User: The target is Replication factor A protein 3 from Glomeraceae: MNNKTEPSSPRINFSLLSKYRGQTVRCIGRVLNTTKTDATLETCDRGQVTVHLEPDTTLMPFSNVEVVGRVTTELGIKVYVTYDINDDFDFDFYNSLVKLSQNYPNLFS

The starting nanobody, numbered sequentially, is: QVQLQESGGGLVQAGGSLRLSCAASGRTSNISQMGWFRQAPGKEREFVATIKLSDGSIYYTDSVKGRFTISRDNAKNTVYLQMNSLKPDDTAVYYCAARYIEYTRGGRFVSRAYWGQGTQVTVSS

Predicted complex (target, then binder):
Amino acid sequence: MNNKTEPSSPRINFSLLSKYRGQTVRCIGRVLNTTKTDATLETCDRGQVTVHLEPDTTLMPFSNVEVVGRVTTELGIKVYVTYDINDDFDFDFYNSLVKLSQNYPNLFS
Amino acid sequence: QVQLQESGGGLVQAGGSLRLSCAASGRTSNISQMGWFRQAPGKEREFVATIKLSDGSIYYTDSVKGRFTISRDNAKNTVYLQMNSLKPDDTAVYYCAARYIEYTRGGRFVSRAYWGQGTQVTVSS
């Protein structure tokens, strides 16, 4: 482990996708549906984001996940890794934190 | 780390019934959710039914509600799909899937997929 703190990828909602085009982001959502290669996430601000899955990633419908990936030019996310999020996650509270993070990036990096 | 084996597919006349089984083996204690998907010729694979192993919550795609029932055997790592009132549109390869949760060094749980080989269901008119 190095001694230098790396900034974490920003945590975003649907409204922020265009601001972060081409960048690696973190996005929490509820899986609405999935195909072999893609899934649709409902974000904390009730948007829908298409995520493009790596072969070793699965998103089961009706589960909560955090995806880490790059925002595509079409405003989807090419996923690098998927983390589990608990079923009782408070999406409304998280959306408030996402909004706050845009004004205080030092505290949320 | 997990193997899934489907069984129970076959040929059945419209209106008939089939029961699919999916047995999980290996490190099954880390499976958090199991489910069924299907892929008809020339179509994308689609969700059919899922069960969360933590609390037993069950979800179905709209086209199978009232006709299909997912269930699990608590003594075995097996899930079932009871398919009643089958229609020709239900013809597909049916895949079992498992959501496997793995702890990482960063204190986070990573979600991974395991899939079975699939079992053919053909519903004749």
């Amino acid at each position: 482990m190095n001694n230098k703190t790396e900034p974490s990828s920003p945590r975003i909602n649907f409204s922020l996708l265009s601001k972060y085009r081409g960048q690696t982001v973190r996005c929490i959502g509820r899986v609405l549906n999935t195909t072999k290669t893609d899934a649709t996430l409902e974000t904390c601000d009730r948007g829908q984001v298409t995520v493009h899955l790596e072969p070793d990633t699965t998103l089961m419908p009706f589960s909560n996940v955090e995806v880490v990936g790059r925002v595509t030019t079409e405003l989807g996310i090419k996923v690098y890794v998927t983390y589990d999020i608990n079923d009782d996650f408070d999406f409304d509270f998280y959306n408030s934190l996402v909004k706050l993070s845009q004004n205080y990036p030092n505290l949320f990096s | 780390q997990v193997q899934l084996q489907e069984s129970g597919g076959g040929l059945v006349q419209a209106g008939g019934s089939l029961r699919l089984s999916c047995a999980a083996s290996g490190r099954t204690s880390n499976i958090s959710q199991m489910g069924w998907f299907r892929q008809a010729p020339g179509k994308e694979r689609e969700f059919v039914a899922t069960i969360k192993l933590s609390d037993g919550s069950i979800y179905y795609t709209d086209s199978v509600k009232g006709r299909f029932t997912i269930s699990r055997d608590n003594a075995k790592n097996t899930v079932y799909l009871q398919m009643n009132s089958l229609k020709p549109d239900d013809t597909a390869v049916y895949y079992c899937a498992a959501r496997y949760i793995e702890y990482t060094r960063g204190g986070r749980f990573v979600s991974r997929a395991y899939w079975g080989q699939g079992t053919q269901v053909t519903v004749s008119s």

Expert: All structures and binding effects discussed here are computed, not measured.

User: What does Arg108→Leu in the nanobody's CDR3 do?

Expert: It is expected to reduce affinity. Leucine still rests against target Tyr83 and removes a like charge near target Arg26, but gives up the salt bridge to target Glu66. That bridge seems to outweigh the repulsion.

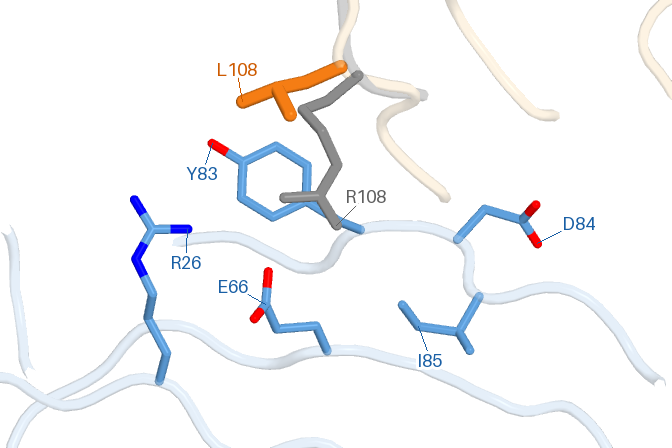
Arg108→Leu, with the old side chain gray, the new one orange, and target residues, including Arg26, Glu66 and Tyr83, blue. Dashes in these pictures mark polar contacts in a single prediction; the text counts only contacts that most of the models share.

User: And Tyr59→Ser in CDR2?

Expert: Computed binding goes down sharply. Tyrosine lies against target Phe62, whereas the serine design has no reliable placement on the target. Losing that aromatic contact is a plausible cause.

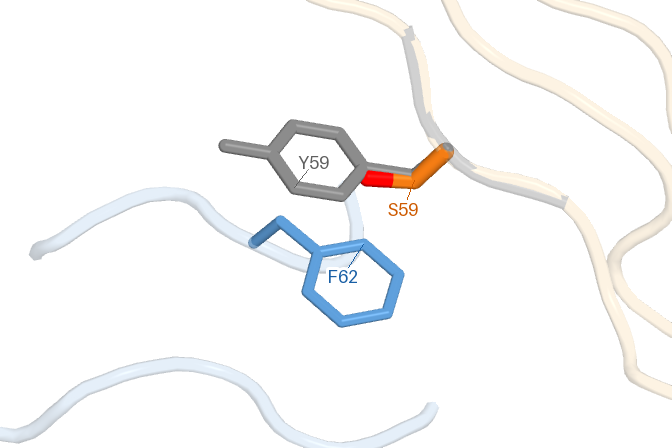
Tyr59→Ser laid onto the parent's pose, beside target Phe62.

User: How does Ser32→Lys in CDR1 fare?

Expert: It comes out ahead in the prediction and becomes the parent for further changes. Neither serine nor lysine touches the target consistently, so the contacts leave this gain unexplained.

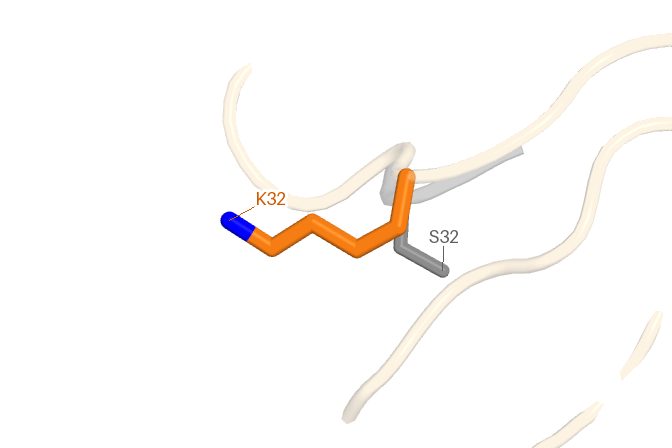
Ser32→Lys, with no target residue close enough to draw.

User: What about Lys52→Leu in CDR2?

Expert: This design is predicted to bind more tightly and is the new parent. Lysine forms a salt bridge with target Asp87 and a hydrogen bond to the backbone of target Phe62; leucine only grazes both. However, binder Ser54 now meets target Asp87, binder Tyr59 hydrogen-bonds to target Arg30, and binder Ala97 reaches target Met60. These gains may more than repay the loss.

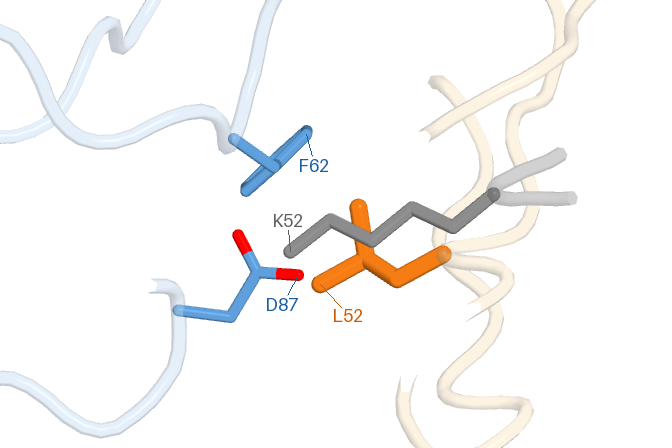
Lys52→Leu near target Phe62 and Asp87.

User: What happens with Phe109→Pro in CDR3?

Expert: Computed binding is about level, so the parent keeps phenylalanine. Both residues form a backbone-to-backbone hydrogen bond with target Asp84, and binder Ser111 regains one with target Thr82. The position appears to work through its main chain, where proline's carbonyl can still accept a bond.

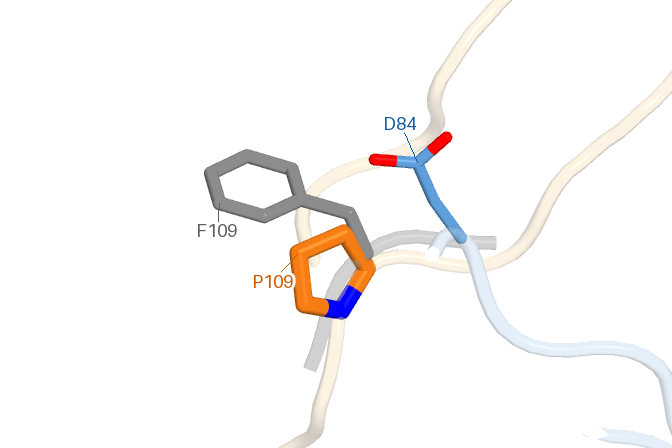
Phe109→Pro beside target Asp84.

User: And Val110→Ile, next along the loop?

Expert: Predicted affinity hardly moves, and valine stays. The longer isoleucine keeps the contact with target Tyr83 and adds target Val81, without evident benefit.

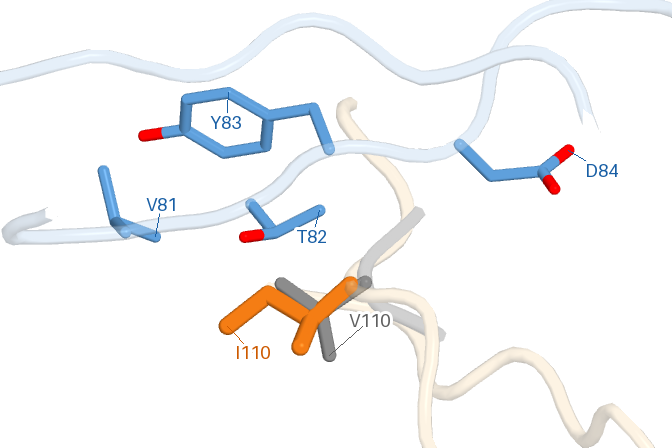
Val110→Ile alongside target Val81 through Asp84.

User: What does Tyr59→Gln do in CDR2?

Expert: The design is predicted to bind more weakly. Glutamine still touches target Phe62 but lacks tyrosine's hydrogen bond to target Arg30. Binder Leu52 and Ser57 gain contact with Phe62, while binder Phe47, Ser54 and Ala113 each lose a contact. Taken with the serine result, this suggests that tyrosine's ring and hydroxyl are both useful.

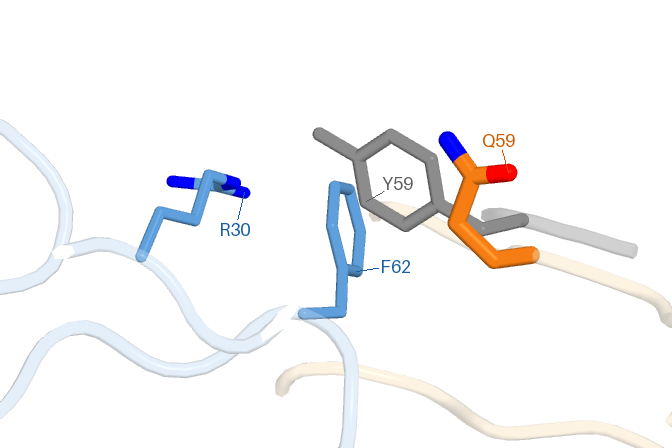
Tyr59→Gln with target Arg30 and Phe62.

User: How about Gly35→Asp in CDR1?

Expert: It falls far behind in the prediction, with no dependable binding arrangement. Glycine just brushes target Met60. Aspartate probably crowds this spot and puts a charge against a nonpolar side chain.

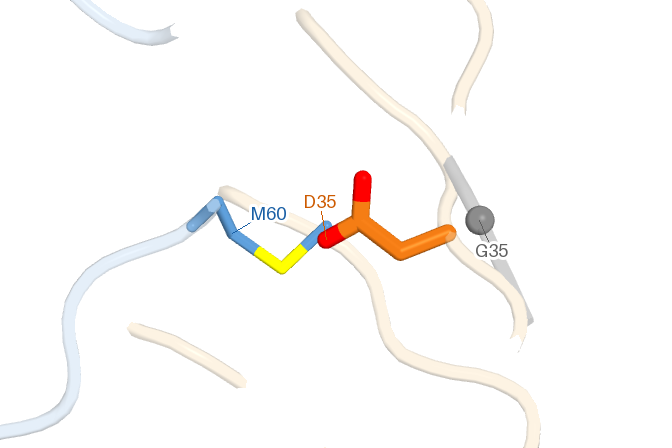
Gly35→Asp superimposed on the parent's pose, near target Met60.

User: And Val110→Asp in CDR3?

Expert: Expected affinity is essentially unchanged, and the parent stands. Aspartate gives up valine's contact with target Tyr83 and only skims target Thr82 and Asp84. New contacts may compensate: binder Ser111 meets target Asp84, while binder Ala113 touches target Met60 and forms a backbone hydrogen bond with target Thr58.

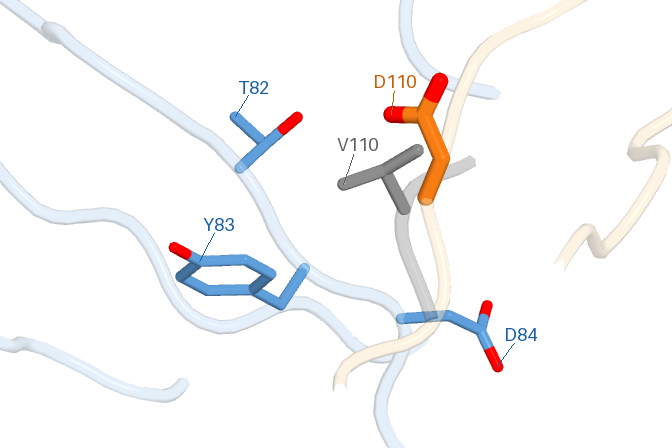
Val110→Asp near target Thr82, Tyr83 and Asp84.

User: What follows from Thr50→Arg in CDR2?

Expert: Computed binding goes down steeply. Threonine sits lightly against target Met60, Pro61 and Phe62. Arginine hydrogen-bonds to the backbone of target Leu32 and touches target Asn33 and Phe62, but the nanobody shifts. Binder Gln33 loses its hold on Met60 and Pro61, and binder Ser54 its hydrogen bond to target Asp87. Arginine seems too long for the original fit.

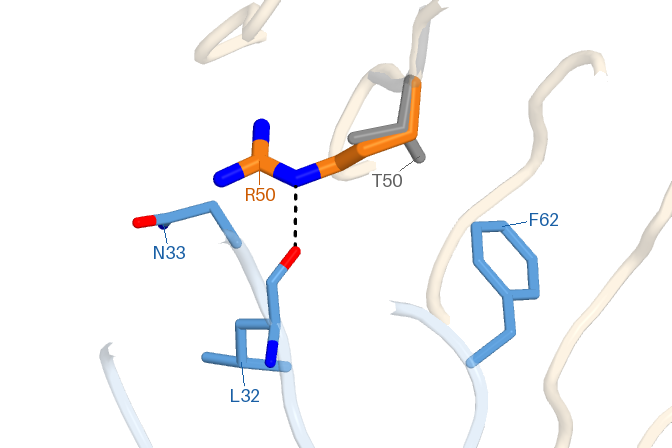
Thr50→Arg with the parent laid onto the new pose, beside target Leu32, Asn33 and Phe62.

User: What about Ser54→Asn in the same loop?

Expert: This change is expected to reduce affinity. Serine nestles against target Asp87 and hydrogen-bonds to it, while asparagine makes no lasting contact. The short hydroxyl probably suits the spacing better than an amide does.

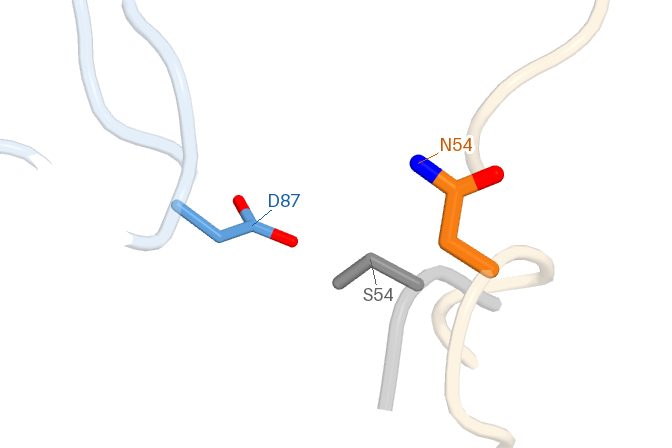
Ser54→Asn near target Asp87.

User: How does Ala113→Ile in CDR3 compare?

Expert: It is expected to enhance affinity, and this design becomes the parent. Alanine touches target Thr58; isoleucine spans both Thr58 and target Met60, plausibly burying more nonpolar surface. Elsewhere, binder Glu44 gains a hydrogen bond to the backbone of target Lys36 and binder Ser111 meets target Asp84, although binder Trp115 loses contact with Thr58.

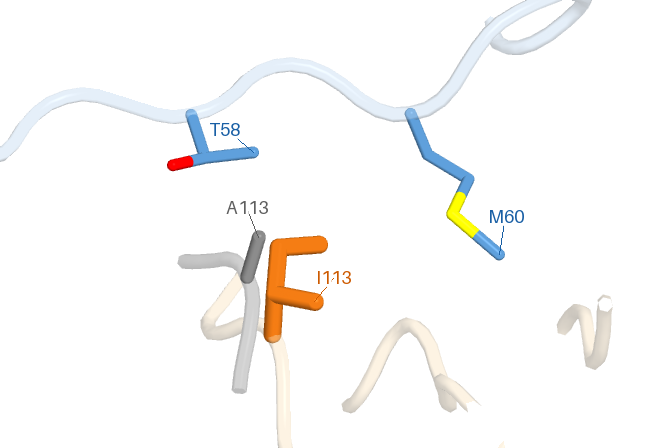
Ala113→Ile beside target Thr58 and Met60.

User: And Val110→Gln in that loop?

Expert: It roughly ties with the parent in the prediction and is not kept. Glutamine preserves the contact with target Tyr83 and adds a hydrogen bond to the backbone of target Thr82. This position seems to accept nonpolar, acidic and polar side chains alike.

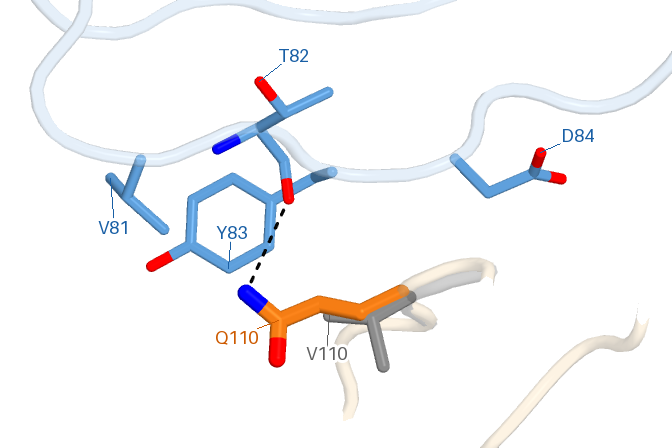
Val110→Gln alongside target Val81 through Asp84.

User: What does Arg99→Ser in CDR3 do?

Expert: The design is predicted to bind much more weakly. Arginine lies against target Met60 and Ser63 and forms salt bridges with target Asp84 and Asp87. Serine retains only the Met60 contact, and binder Thr50, Ser54 and Ala97 lose contacts too. Binder Lys32 picks up a salt bridge to Asp84, but apparently cannot replace an arginine that engages both acids.

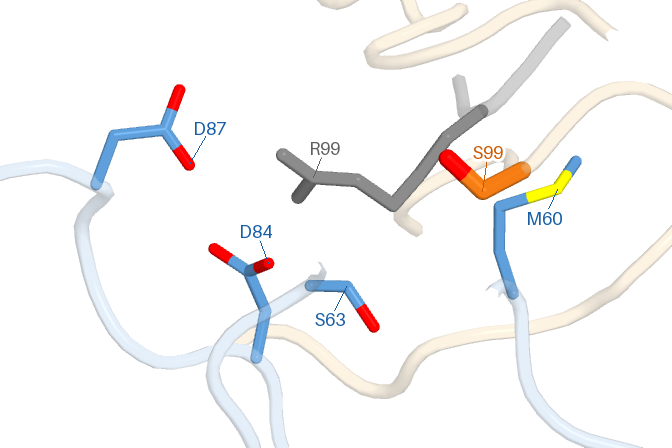
Arg99→Ser among target Met60, Ser63, Asp84 and Asp87.

User: And Ser111→Ala, also in CDR3?

Expert: Computed binding holds steady, so serine remains. Either residue rests on target Asp84, suggesting that the hydroxyl contributes little.

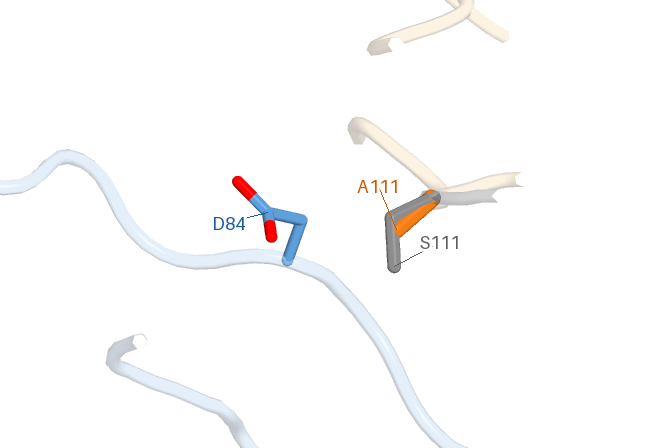
Ser111→Ala beside target Asp84.

User: What about Ile113→Tyr, two residues along?

Expert: It comes out behind in the prediction. Tyrosine keeps isoleucine's contacts with target Thr58 and Met60, adds target Leu59 and hydrogen-bonds to the Met60 backbone. Binder Leu52 and Ser57 also gain contacts, but binder Phe37, Phe47 and Ser54 lose theirs with target Pro61, Phe62 and Asp87, respectively. The large ring may disturb the wider fit.

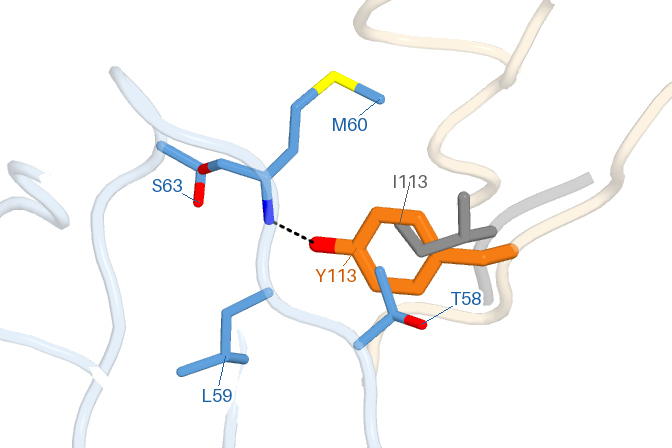
Ile113→Tyr with target Thr58, Leu59, Met60 and Ser63.

User: How does Gln33→Tyr in CDR1 fare?

Expert: It is expected to reduce affinity greatly. Glutamine leans on target Met60 and hydrogen-bonds to the backbone of target Pro61. With tyrosine, no convincing complex emerges, perhaps because the rigid ring cannot fit the space or reproduce that bond.

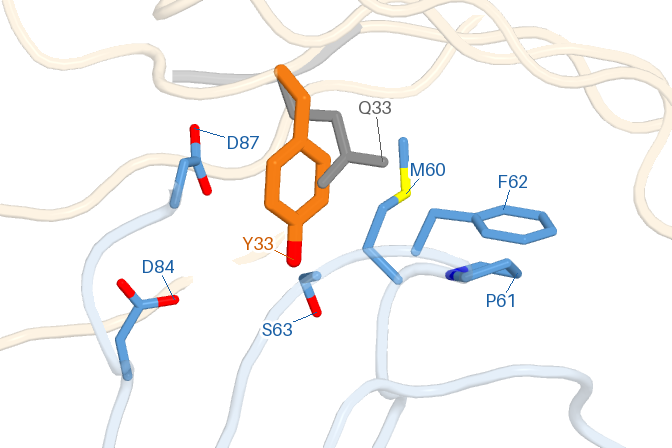
Gln33→Tyr overlaid on the parent's pose, near target residues including Met60, Pro61 and Phe62.

User: Which design is best overall, and what does this target want from a binder?

Expert: Ser32→Lys/Lys52→Leu/Ala113→Ile is predicted to bind far more tightly than the starting nanobody, with a confidently modelled interface. Its sequence is: QVQLQESGGGLVQAGGSLRLSCAASGRTSNIKQMGWFRQAPGKEREFVATILLSDGSIYYTDSVKGRFTISRDNAKNTVYLQMNSLKPDDTAVYYCAARYIEYTRGGRFVSRIYWGQGTQVTVSS

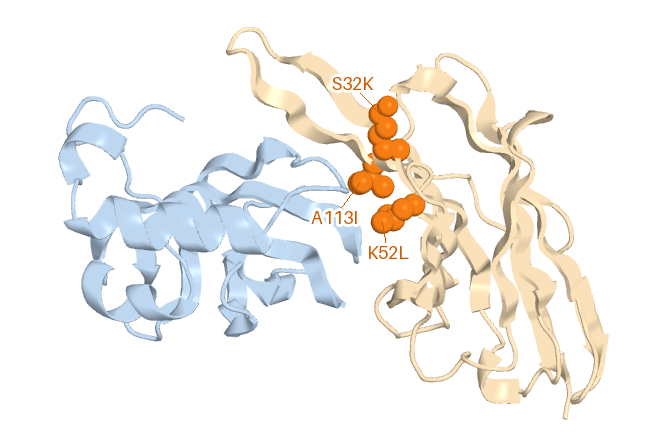
The final complex, with the target pale blue, the binder pale orange and the changed side chains as orange spheres.

The predictions favor a close fit around target Met60, Pro61 and Phe62. On the binder, that means aromatic rings at 37 and 47, tyrosine at 59 to reach target Arg30 as well, hydrogen-bonding glutamine at 33, and small residues at 35 and 50. At binder position 113, the medium-sized, nonpolar isoleucine is preferred to alanine or tyrosine.

They also favor partners for the target's acids: binder Arg99 for Asp84 and Asp87, binder Arg108 for Glu66, and the hydroxyl of binder Ser54 for Asp87. Not every salt bridge is needed, since leucine is preferred to lysine at binder position 52. Binder Lys32 is favored for no clear structural reason, and binder positions 109 to 111 tolerate the changes tried.

What the predictions disfavor in the binder is added bulk or charge at 33, 35 and 50, removal of Arg99 or Arg108, and replacement of Tyr59 or Ser54.